Interviewer: What is the target?

Designer: It is a DUF1566 domain-containing protein from Anaerovibrio, possibly just one domain of it. The binder is a 73-residue minibinder. Every structure and every effect on binding discussed here is a prediction from computation, not a measurement.

Interviewer: The target sequence is: MINLYCNNPTAGKKDGTAISQDNTQTAPLAVTLKLQEQKAVKCAIRTDTGYKTVDGVNISFAYYDGAEYQTTGGNIGNWYVCMDNNYSTAEDALSKGKWGHSADITADVTDTNVILWVKYDATNETTPINDTSTAVCLKTTVEAV

The starting binder is: QKESIDNEFLMYLNVFIIPDGTEEEQKAWAEEQIKKNRAFLEQMAASGKMKPEDAEKAIKAAAKIARDSYENQ

Computed backbone of the complex, before any changes:
């Protein structure tokens, strides 16, 4: 009913590529970088047509410990989110974004894109990794319109 | 009555941090990660924790991420 989208989505549109849900991991949001880099990716959230959110949306990260998702653990502390403020590039978002481990959208989200940015910060990483244990967690109520 | 849907939606992430070194060294490391990931996911499918078709799709998606990591250097 609500999805995260990547692949250069456009504000107010219905473009972008949906990120997989439902324990399949067949189309994750991929962040590929070198040691000691940061990399931001432009994302969007929107509902399916005919749905909207109520009571806003909280965006955070969750870690799969092998049994269930937790609010701490793994590399969760290196993932960040910020809301868009007309950043023209990922480098602009990296330098100007108000990055945190969560974000809130107070307005209803509908079936057109609300832009946000997700980053991984490998500034202090000295060991290469391939980590699939983290998810973006959207907390909201979705209702039909 | 309006119909409403549950409070949490989880979208999967993958971070792939490539080692320093030559393209050949990066490729070798990436191919080793692909091999390890395939072995893990095939074991999950064999044990019934994951459908075989989903495991194969996830293996291919992860392999593409790993191979793209050194091709864009």
């Amino acid at each position: 009913m609500i999805n995260l989208y990547c692949n250069n989505p456009t504000a107010g549109k219905k473009d972008g590529t949906a990120i997989s849900q439902d324990n399949t991991q067949t189309a994750p949001l991929a962040v590929t970088l070198k040691l000691q880099e940061q990399k931001a990716v432009k994302c969007a959230i929107r509902t399916d047509t005919g749905y909207k959110t109520v009571d806003g949306v909280n965006i955070s990260f969750a870690y799969y410990d092998g049994a269930e998702y937790q609010t701490t653990g793994g590399n969760i502390g290196n993932w960040y989110v910020c809301m868009d403020n007309n950043y023209s590039t990922a480098e602009d978002a990296l330098s100007k974004g108000k990055w945190g481990h969560s974000a809130d959208i107070t307005a209803d989200v509908t079936d057109t894109n609300v832009i946000l940015w997700v980053k991984y910060d490998a500034t202090n990483e000295t060991t290469p990794i391939n980590d699939t244990s983290t998810a973006v967690c959207l907390k909201t109520t979705v209702e039909a319109v | 009555q309006k119909e409403s849907i549950d409070n949490e939606f989880l979208m999967y992430l993958n971070v792939f941090i490539i080692p320093d070194g030559t393209e050949e060294e990066q490729k070798a490391w990436a191919e080793e990660q692909i091999k390890k990931n395939r072995a893990f996911l095939e074991q999950m499918a064999a044990s019934g924790k994951m459908k075989p078709e989903d495991a194969e799709k996830a293996i291919k998606a992860a392999a593409k991420i790993a191979r793209d990591s050194y091709e864009n250097q």

Where do they meet?

Designer: A long binder strand pairs its backbone with two stretches of the target, roughly L29 to L33 and I129 to T140. Its side chains meet hydrophobic target residues such as F61, W79 and Y120, while the binder's helices lie against the edges of the site. Each mutant is compared with the template, meaning the best design so far.

Interviewer: What happens with L to Y at binder position 13?

Designer: Computed binding goes down. The leucine sits mid-strand among the target's L29, F61, W79 and V136. Tyrosine keeps those neighbors and reaches on to L4, I19 and V118, while the binder's Y12 loses its packing on the target's S20 and Q21. A bulky ring with a polar hydroxyl probably fits this greasy pocket poorly, despite touching more of it.

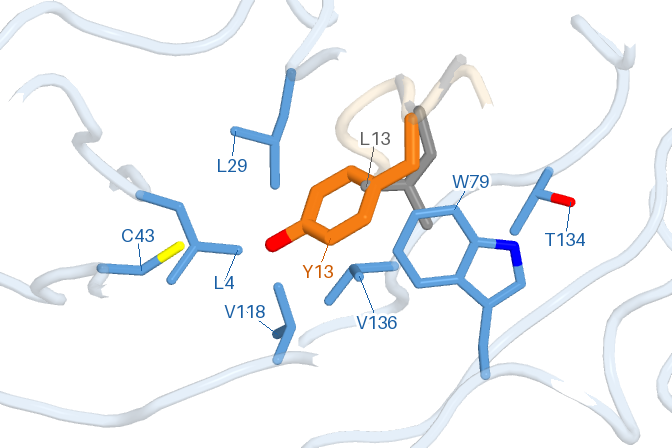
L to Y at position 13 near the target's L29, W79 and V136, with the old side chain gray, the new one orange and target residues blue. Dashes in these pictures mark polar contacts in a single prediction; the text follows the consensus of the predictions, so the two can differ.

Interviewer: And I to F at position 17?

Designer: That mutant is predicted to bind far worse. Near the strand's end, isoleucine nestles among the target's L33, L35, Y120 and I129. Phenylalanine keeps these, trading K34 for A122, and the binder's V15 loses touch with the target's I129. The changes look modest for such a drop, but a flat ring may not fit where a compact, branched side chain does.

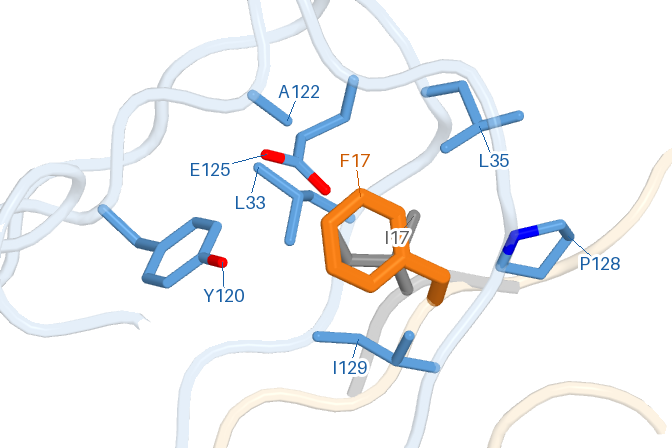
I to F at position 17, with the target's L33, L35, Y120 and I129.

Interviewer: What about A to N at position 61, in the second helix?

Designer: The prediction hardly moves, so the template stays. Alanine only grazes the target's Q25 and T26, and asparagine likewise brushes T26, A27 and P28. The binder's N14 picks up hydrogen bonds to the target's N130 and D131, with no net benefit.

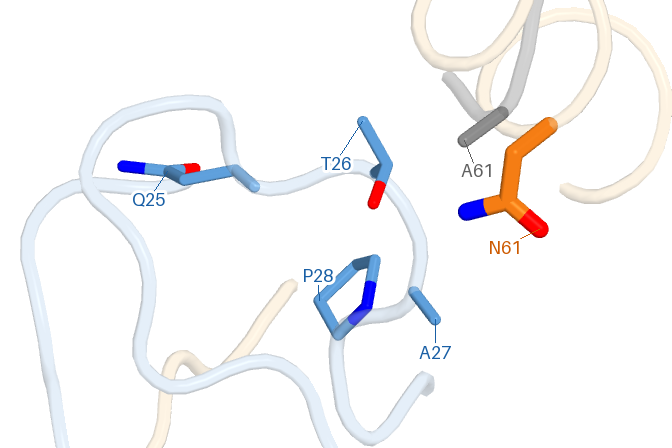
A to N at position 61, beside target residues Q25 to P28.

Interviewer: Further along that helix, how does S to D at position 69 do?

Designer: It underperforms in silico. Serine makes only glancing contact with the target's T32, whereas aspartate packs against it and forms a hydrogen bond. That gain doesn't explain a decline, though partly shielding a charge from water could cost more than the bond returns.

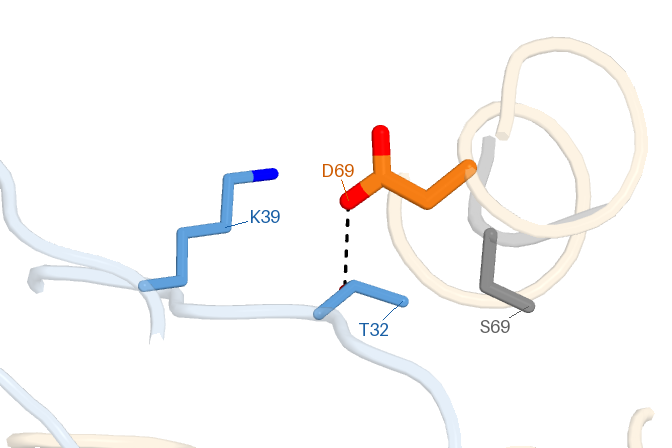
S to D at position 69, with the target's T32 and K39.

Interviewer: What does I to P at position 18 do?

Designer: Computed binding goes up, and this mutant becomes the template. In the loop just past the strand, isoleucine forms a backbone hydrogen bond with the target's L33 and packs on K34. Proline, which has no backbone NH, gives up both. However, the binder's first helix now engages the target's N130 more fully, with W29 packing on it and Q33 and N37 forming hydrogen bonds. Proline may stiffen the loop in a shape that seats that helix.

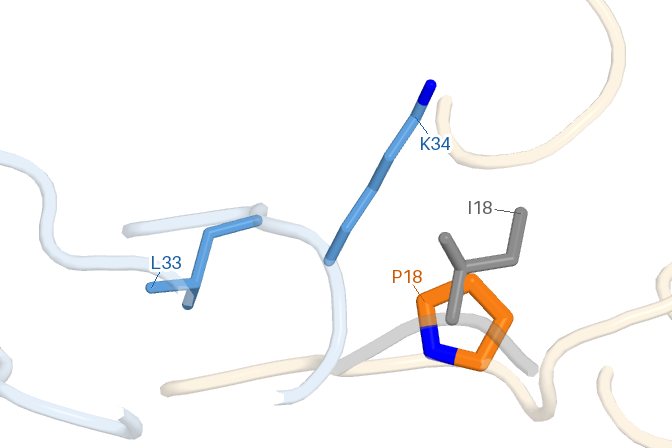
I to P at position 18, next to the target's L33 and K34.

Interviewer: On that template, how does L to W at position 13 fare?

Designer: It is predicted to bind worse. Tryptophan extends to the target's L4, I19, V31, C43 and V118, but loses leucine's packing on F61, T134 and A135. With both tyrosine and tryptophan falling short, the likely common problem is bulk.

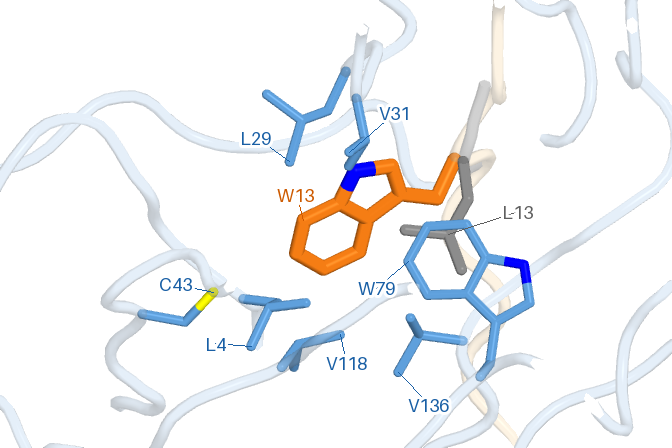
L to W at position 13, among the target's L29, V31, C43, W79 and V118.

Interviewer: And Y to F at position 12?

Designer: Computed binding stays about level, and the swap is left behind. Tyrosine lies along the target's loop from S20 to Q25 and hydrogen bonds to the backbone of D22. Phenylalanine loses that bond but keeps the backbone pairing with S20 and L29 and still packs on Q25 and Y69. The hydroxyl seems dispensable.

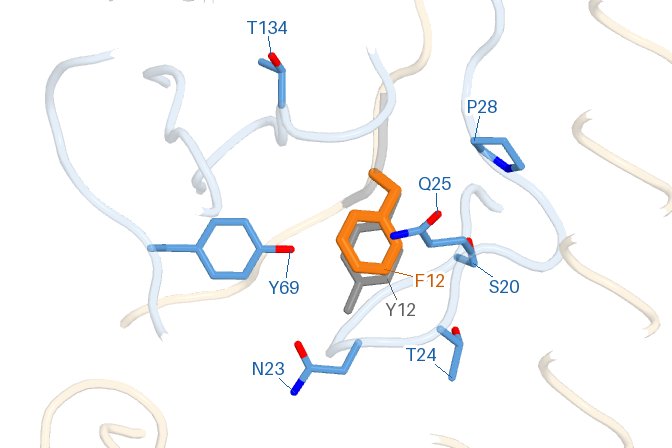
Y to F at position 12, with the target's S20, N23, Q25, P28 and Y69.

Interviewer: What about D to I at position 6?

Designer: It performs much like the template in silico. Aspartate skims the target's T140, and isoleucine skims T140 and T141. With so little contact, exchanging a charge for a hydrophobic group apparently has little to act on.

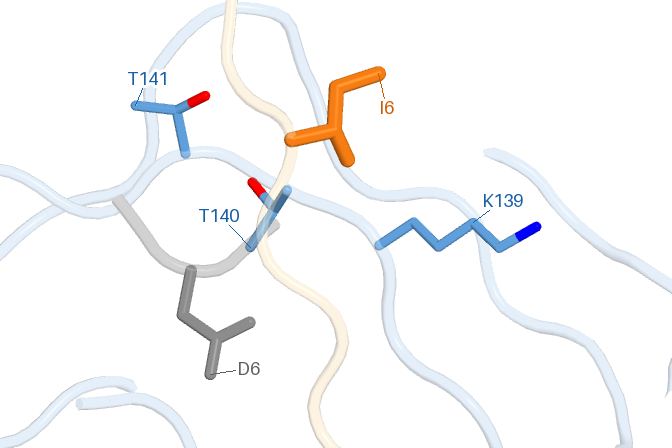
D to I at position 6 near the target's K139, T140 and T141, with the old binder laid onto the new pose.

Interviewer: How about V to W at position 15?

Designer: Computed binding goes down sharply. Valine packs against the target's W79, Y120 and D131. Tryptophan keeps the aromatic neighbors and the backbone bond to D131, but its side chain leaves D131 and meets V31. Along the strand, the binder's Y12 loses its packing on the target's S20 and Q21. The space is probably too tight for so large a ring system.

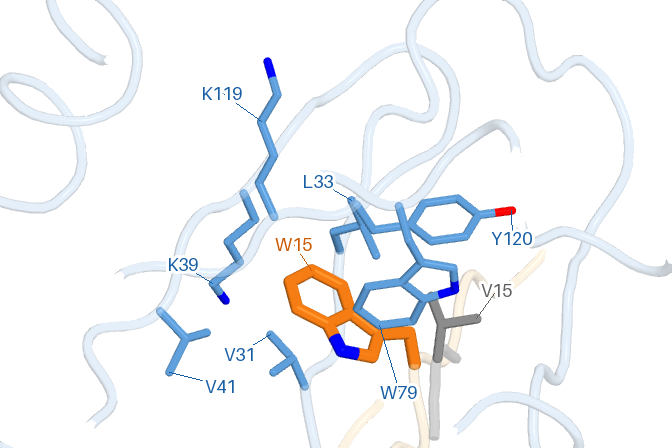
V to W at position 15, with the target's V31, L33, W79 and Y120.

Interviewer: The next mutant combines N to Y at position 7, M to I at 11, I to E at 17 and K to Y at 57. What happens?

Designer: It underperforms badly in silico, and the pose changes. The strand slips by two residues: the binder's Y7 pairs with the target's L138 instead of T140, and I11 takes over the pocket that held the binder's L13. Of the hydrophobic cluster around position 17, glutamate touches only the target's L35. The binder's Y57 leaves the target's T26 and hydrogen bonds to the target's N7. Putting a charge at a hydrophobic anchor is a plausible cause, but no swap can be singled out.

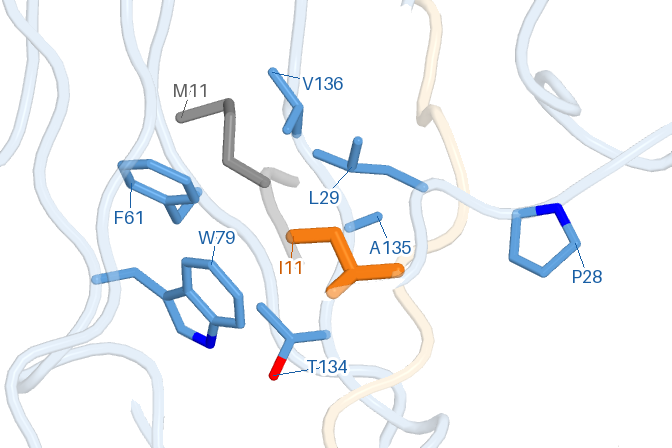
M to I at position 11 with the target's L29, F61, W79 and V136, showing the old binder laid onto the new pose.

Interviewer: And E to T at position 8, on its own?

Designer: There is no real change in predicted binding. Glutamate packs on the target's C137 and K139, and the shorter, neutral threonine only just reaches them. A negative charge beside that lysine looks attractive, yet seems to contribute little. The template keeps its glutamate.

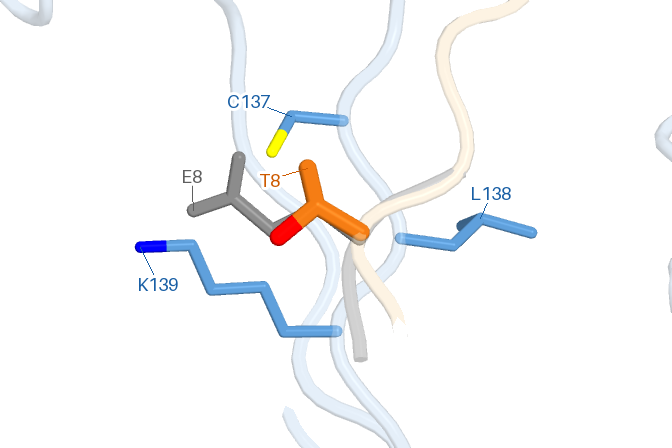
E to T at position 8, beside the target's C137, L138 and K139.

Interviewer: What about N to G at position 7, Y to F at 12, V to P at 15 and K to Q at 49 together?

Designer: Computed binding is about the same, so none is carried forward. Glycine keeps the backbone bond to the target's T140, and phenylalanine again lies along the loop around Q25. Proline still packs on the target's W79, Y120 and D131 and adds I129, consistent with a compact residue fitting there. Glutamine loses a faint contact with the target's G66. Small gains and losses could be cancelling.

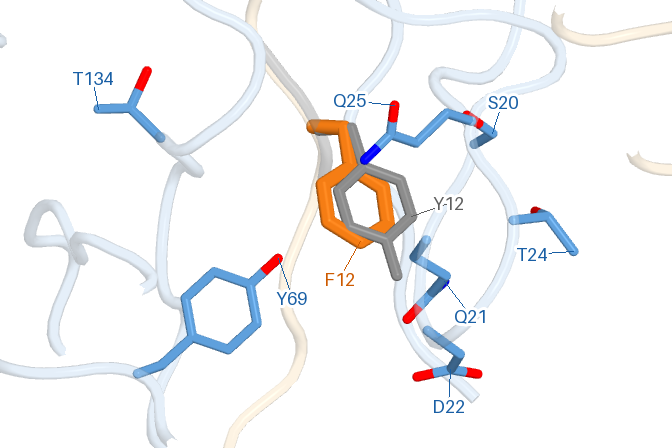
Y to F at position 12, with the target's Q21, D22, T24, Q25 and Y69.

Interviewer: Now N to V at position 7, F to K at 9, M to K at 11 and Y to R at 12?

Designer: This mutant outperforms the template in silico and replaces it. V7 adds packing on the target's V142, and valine generally suits strands. K9 gives up phenylalanine's contacts with the target's I2, T140 and V142 but packs on L138. K11 keeps methionine's packing on the target's L4 and I19 and adds a hydrogen bond to Q21. R12 trades much of tyrosine's loop contact for hydrogen bonds to the target's Y69 and the backbone of T132. Long side chains with polar tips may suit this region by packing and bonding at once, but the credit belongs to the set.

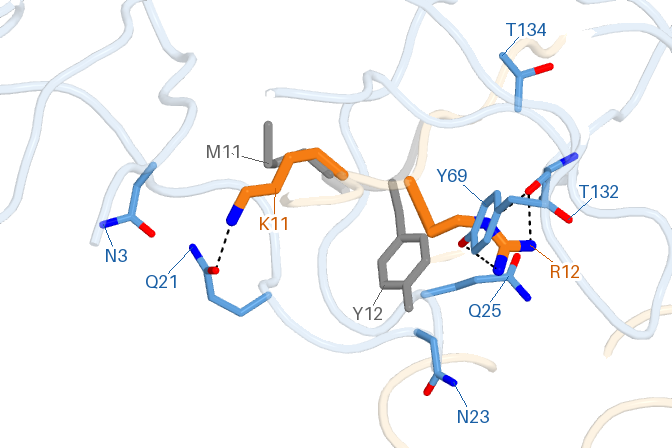
Y to R at position 12 and M to K at position 11, with the target's N3, Q21, Q25, Y69 and T132.

Interviewer: From there, what does K to H at position 9 do?

Designer: Predicted binding gets worse. Histidine keeps the backbone bond to the target's L138, touches Q21 and hydrogen bonds to the backbone of I2, but loses lysine's packing on L138. That packing or the positive charge may matter, though the contacts don't settle it.

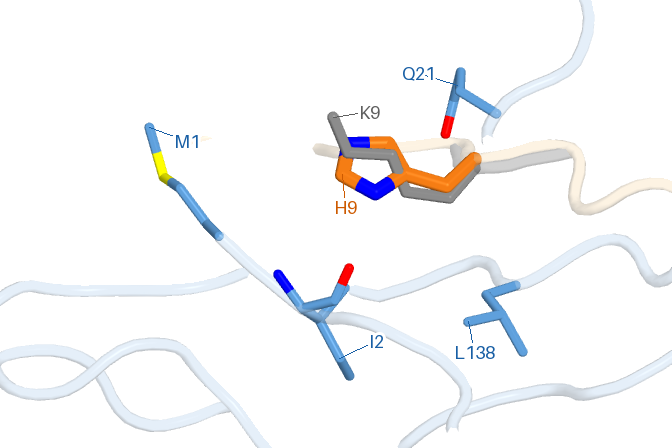
K to H at position 9, with the target's M1, I2, Q21 and L138.

Interviewer: And P back to I at position 18?

Designer: Computed binding drops. Isoleucine restores the backbone bond to the target's L33 and the packing on K34, but the binder's W29 loses its contact with the target's N130, and Q33 loses its hydrogen bond there. This largely mirrors the earlier swap, supporting the idea that proline helps by positioning the helix.

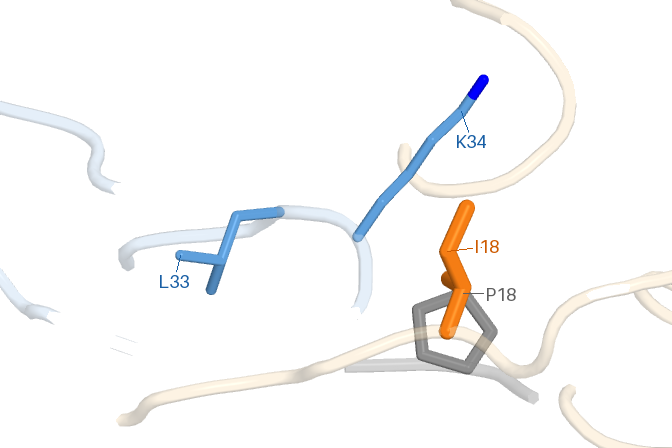
P to I at position 18, next to the target's L33 and K34.

Interviewer: What about E to R at position 23, in the first helix?

Designer: It comes out about even in silico and isn't kept. Neither side chain has a lasting contact with the target, which is probably why reversing the charge matters so little.

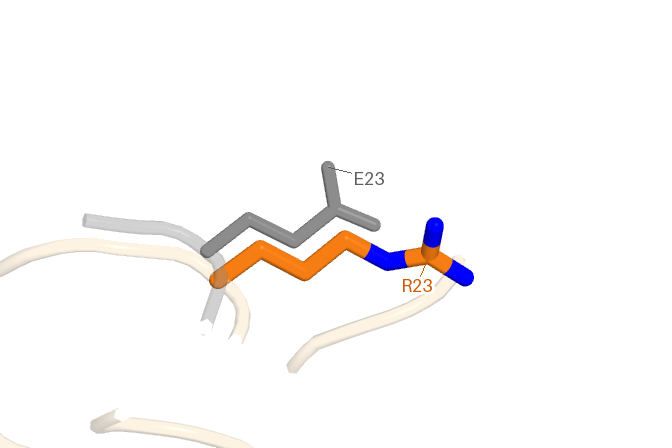
E to R at position 23, with no target residue close enough to be drawn.

Interviewer: And F to E at position 40, in the same helix?

Designer: That mutant is predicted to bind better and becomes the template. Neither residue makes steady contact with the target, so the contacts offer no explanation. Glutamate might suit the binder's own fold or surface better, but that is conjecture.

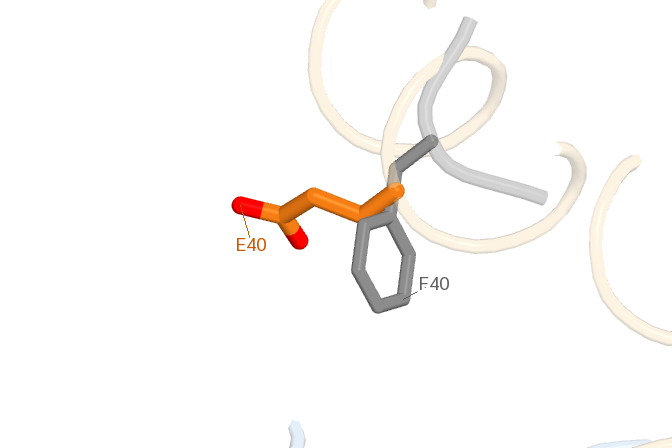
F to E at position 40, with no target residue near enough to be shown.

Interviewer: Which design is best overall?

Designer: That last mutant, which carries V7, K9, K11, R12, P18 and E40. It is predicted to bind far better than the starting design, and its interface is modelled with confidence.

Its sequence is: QKESIDVEKLKRLNVFIPPDGTEEEQKAWAEEQIKKNRAELEQMAASGKMKPEDAEKAIKAAAKIARDSYENQ

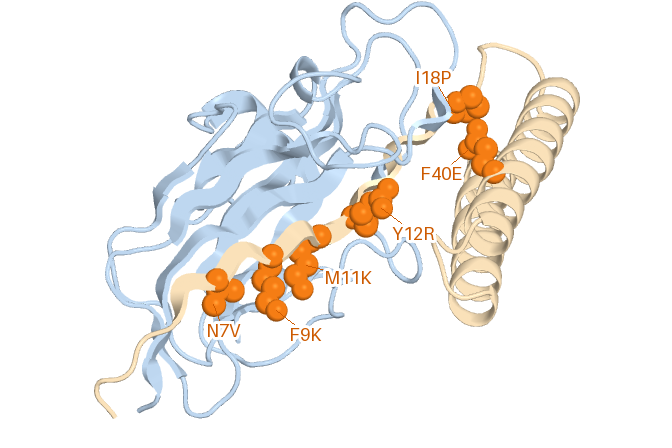
The whole final complex, with the target pale blue, the binder pale orange and side chains that differ from the start as orange spheres.

Interviewer: So what does this target want from a binder?

Designer: The predictions favor a long strand held in register, pairing with the target from V142 back to I129 and from L29 to L33. Binder positions 13, 15 and 17 carry the hydrophobic core and favor compact side chains: leucine by the target's F61 and W79, valine by W79 and Y120, and isoleucine by L33 and L35. Earlier in the strand, they favor valine at 7 with lysines at 9 and 11 and arginine at 12, as a group. Proline at 18 is preferred, apparently helping the binder's first helix meet the target's N130, and glutamate is preferred over phenylalanine at 40. Positions 6, 8, 23 and 61 look tolerant.

The predictions argue against aromatic bulk at 13, 15 or 17, histidine in place of lysine at 9, aspartate at 69, and combinations that shift the strand's register. An extra contact alone is no assurance of better predicted binding.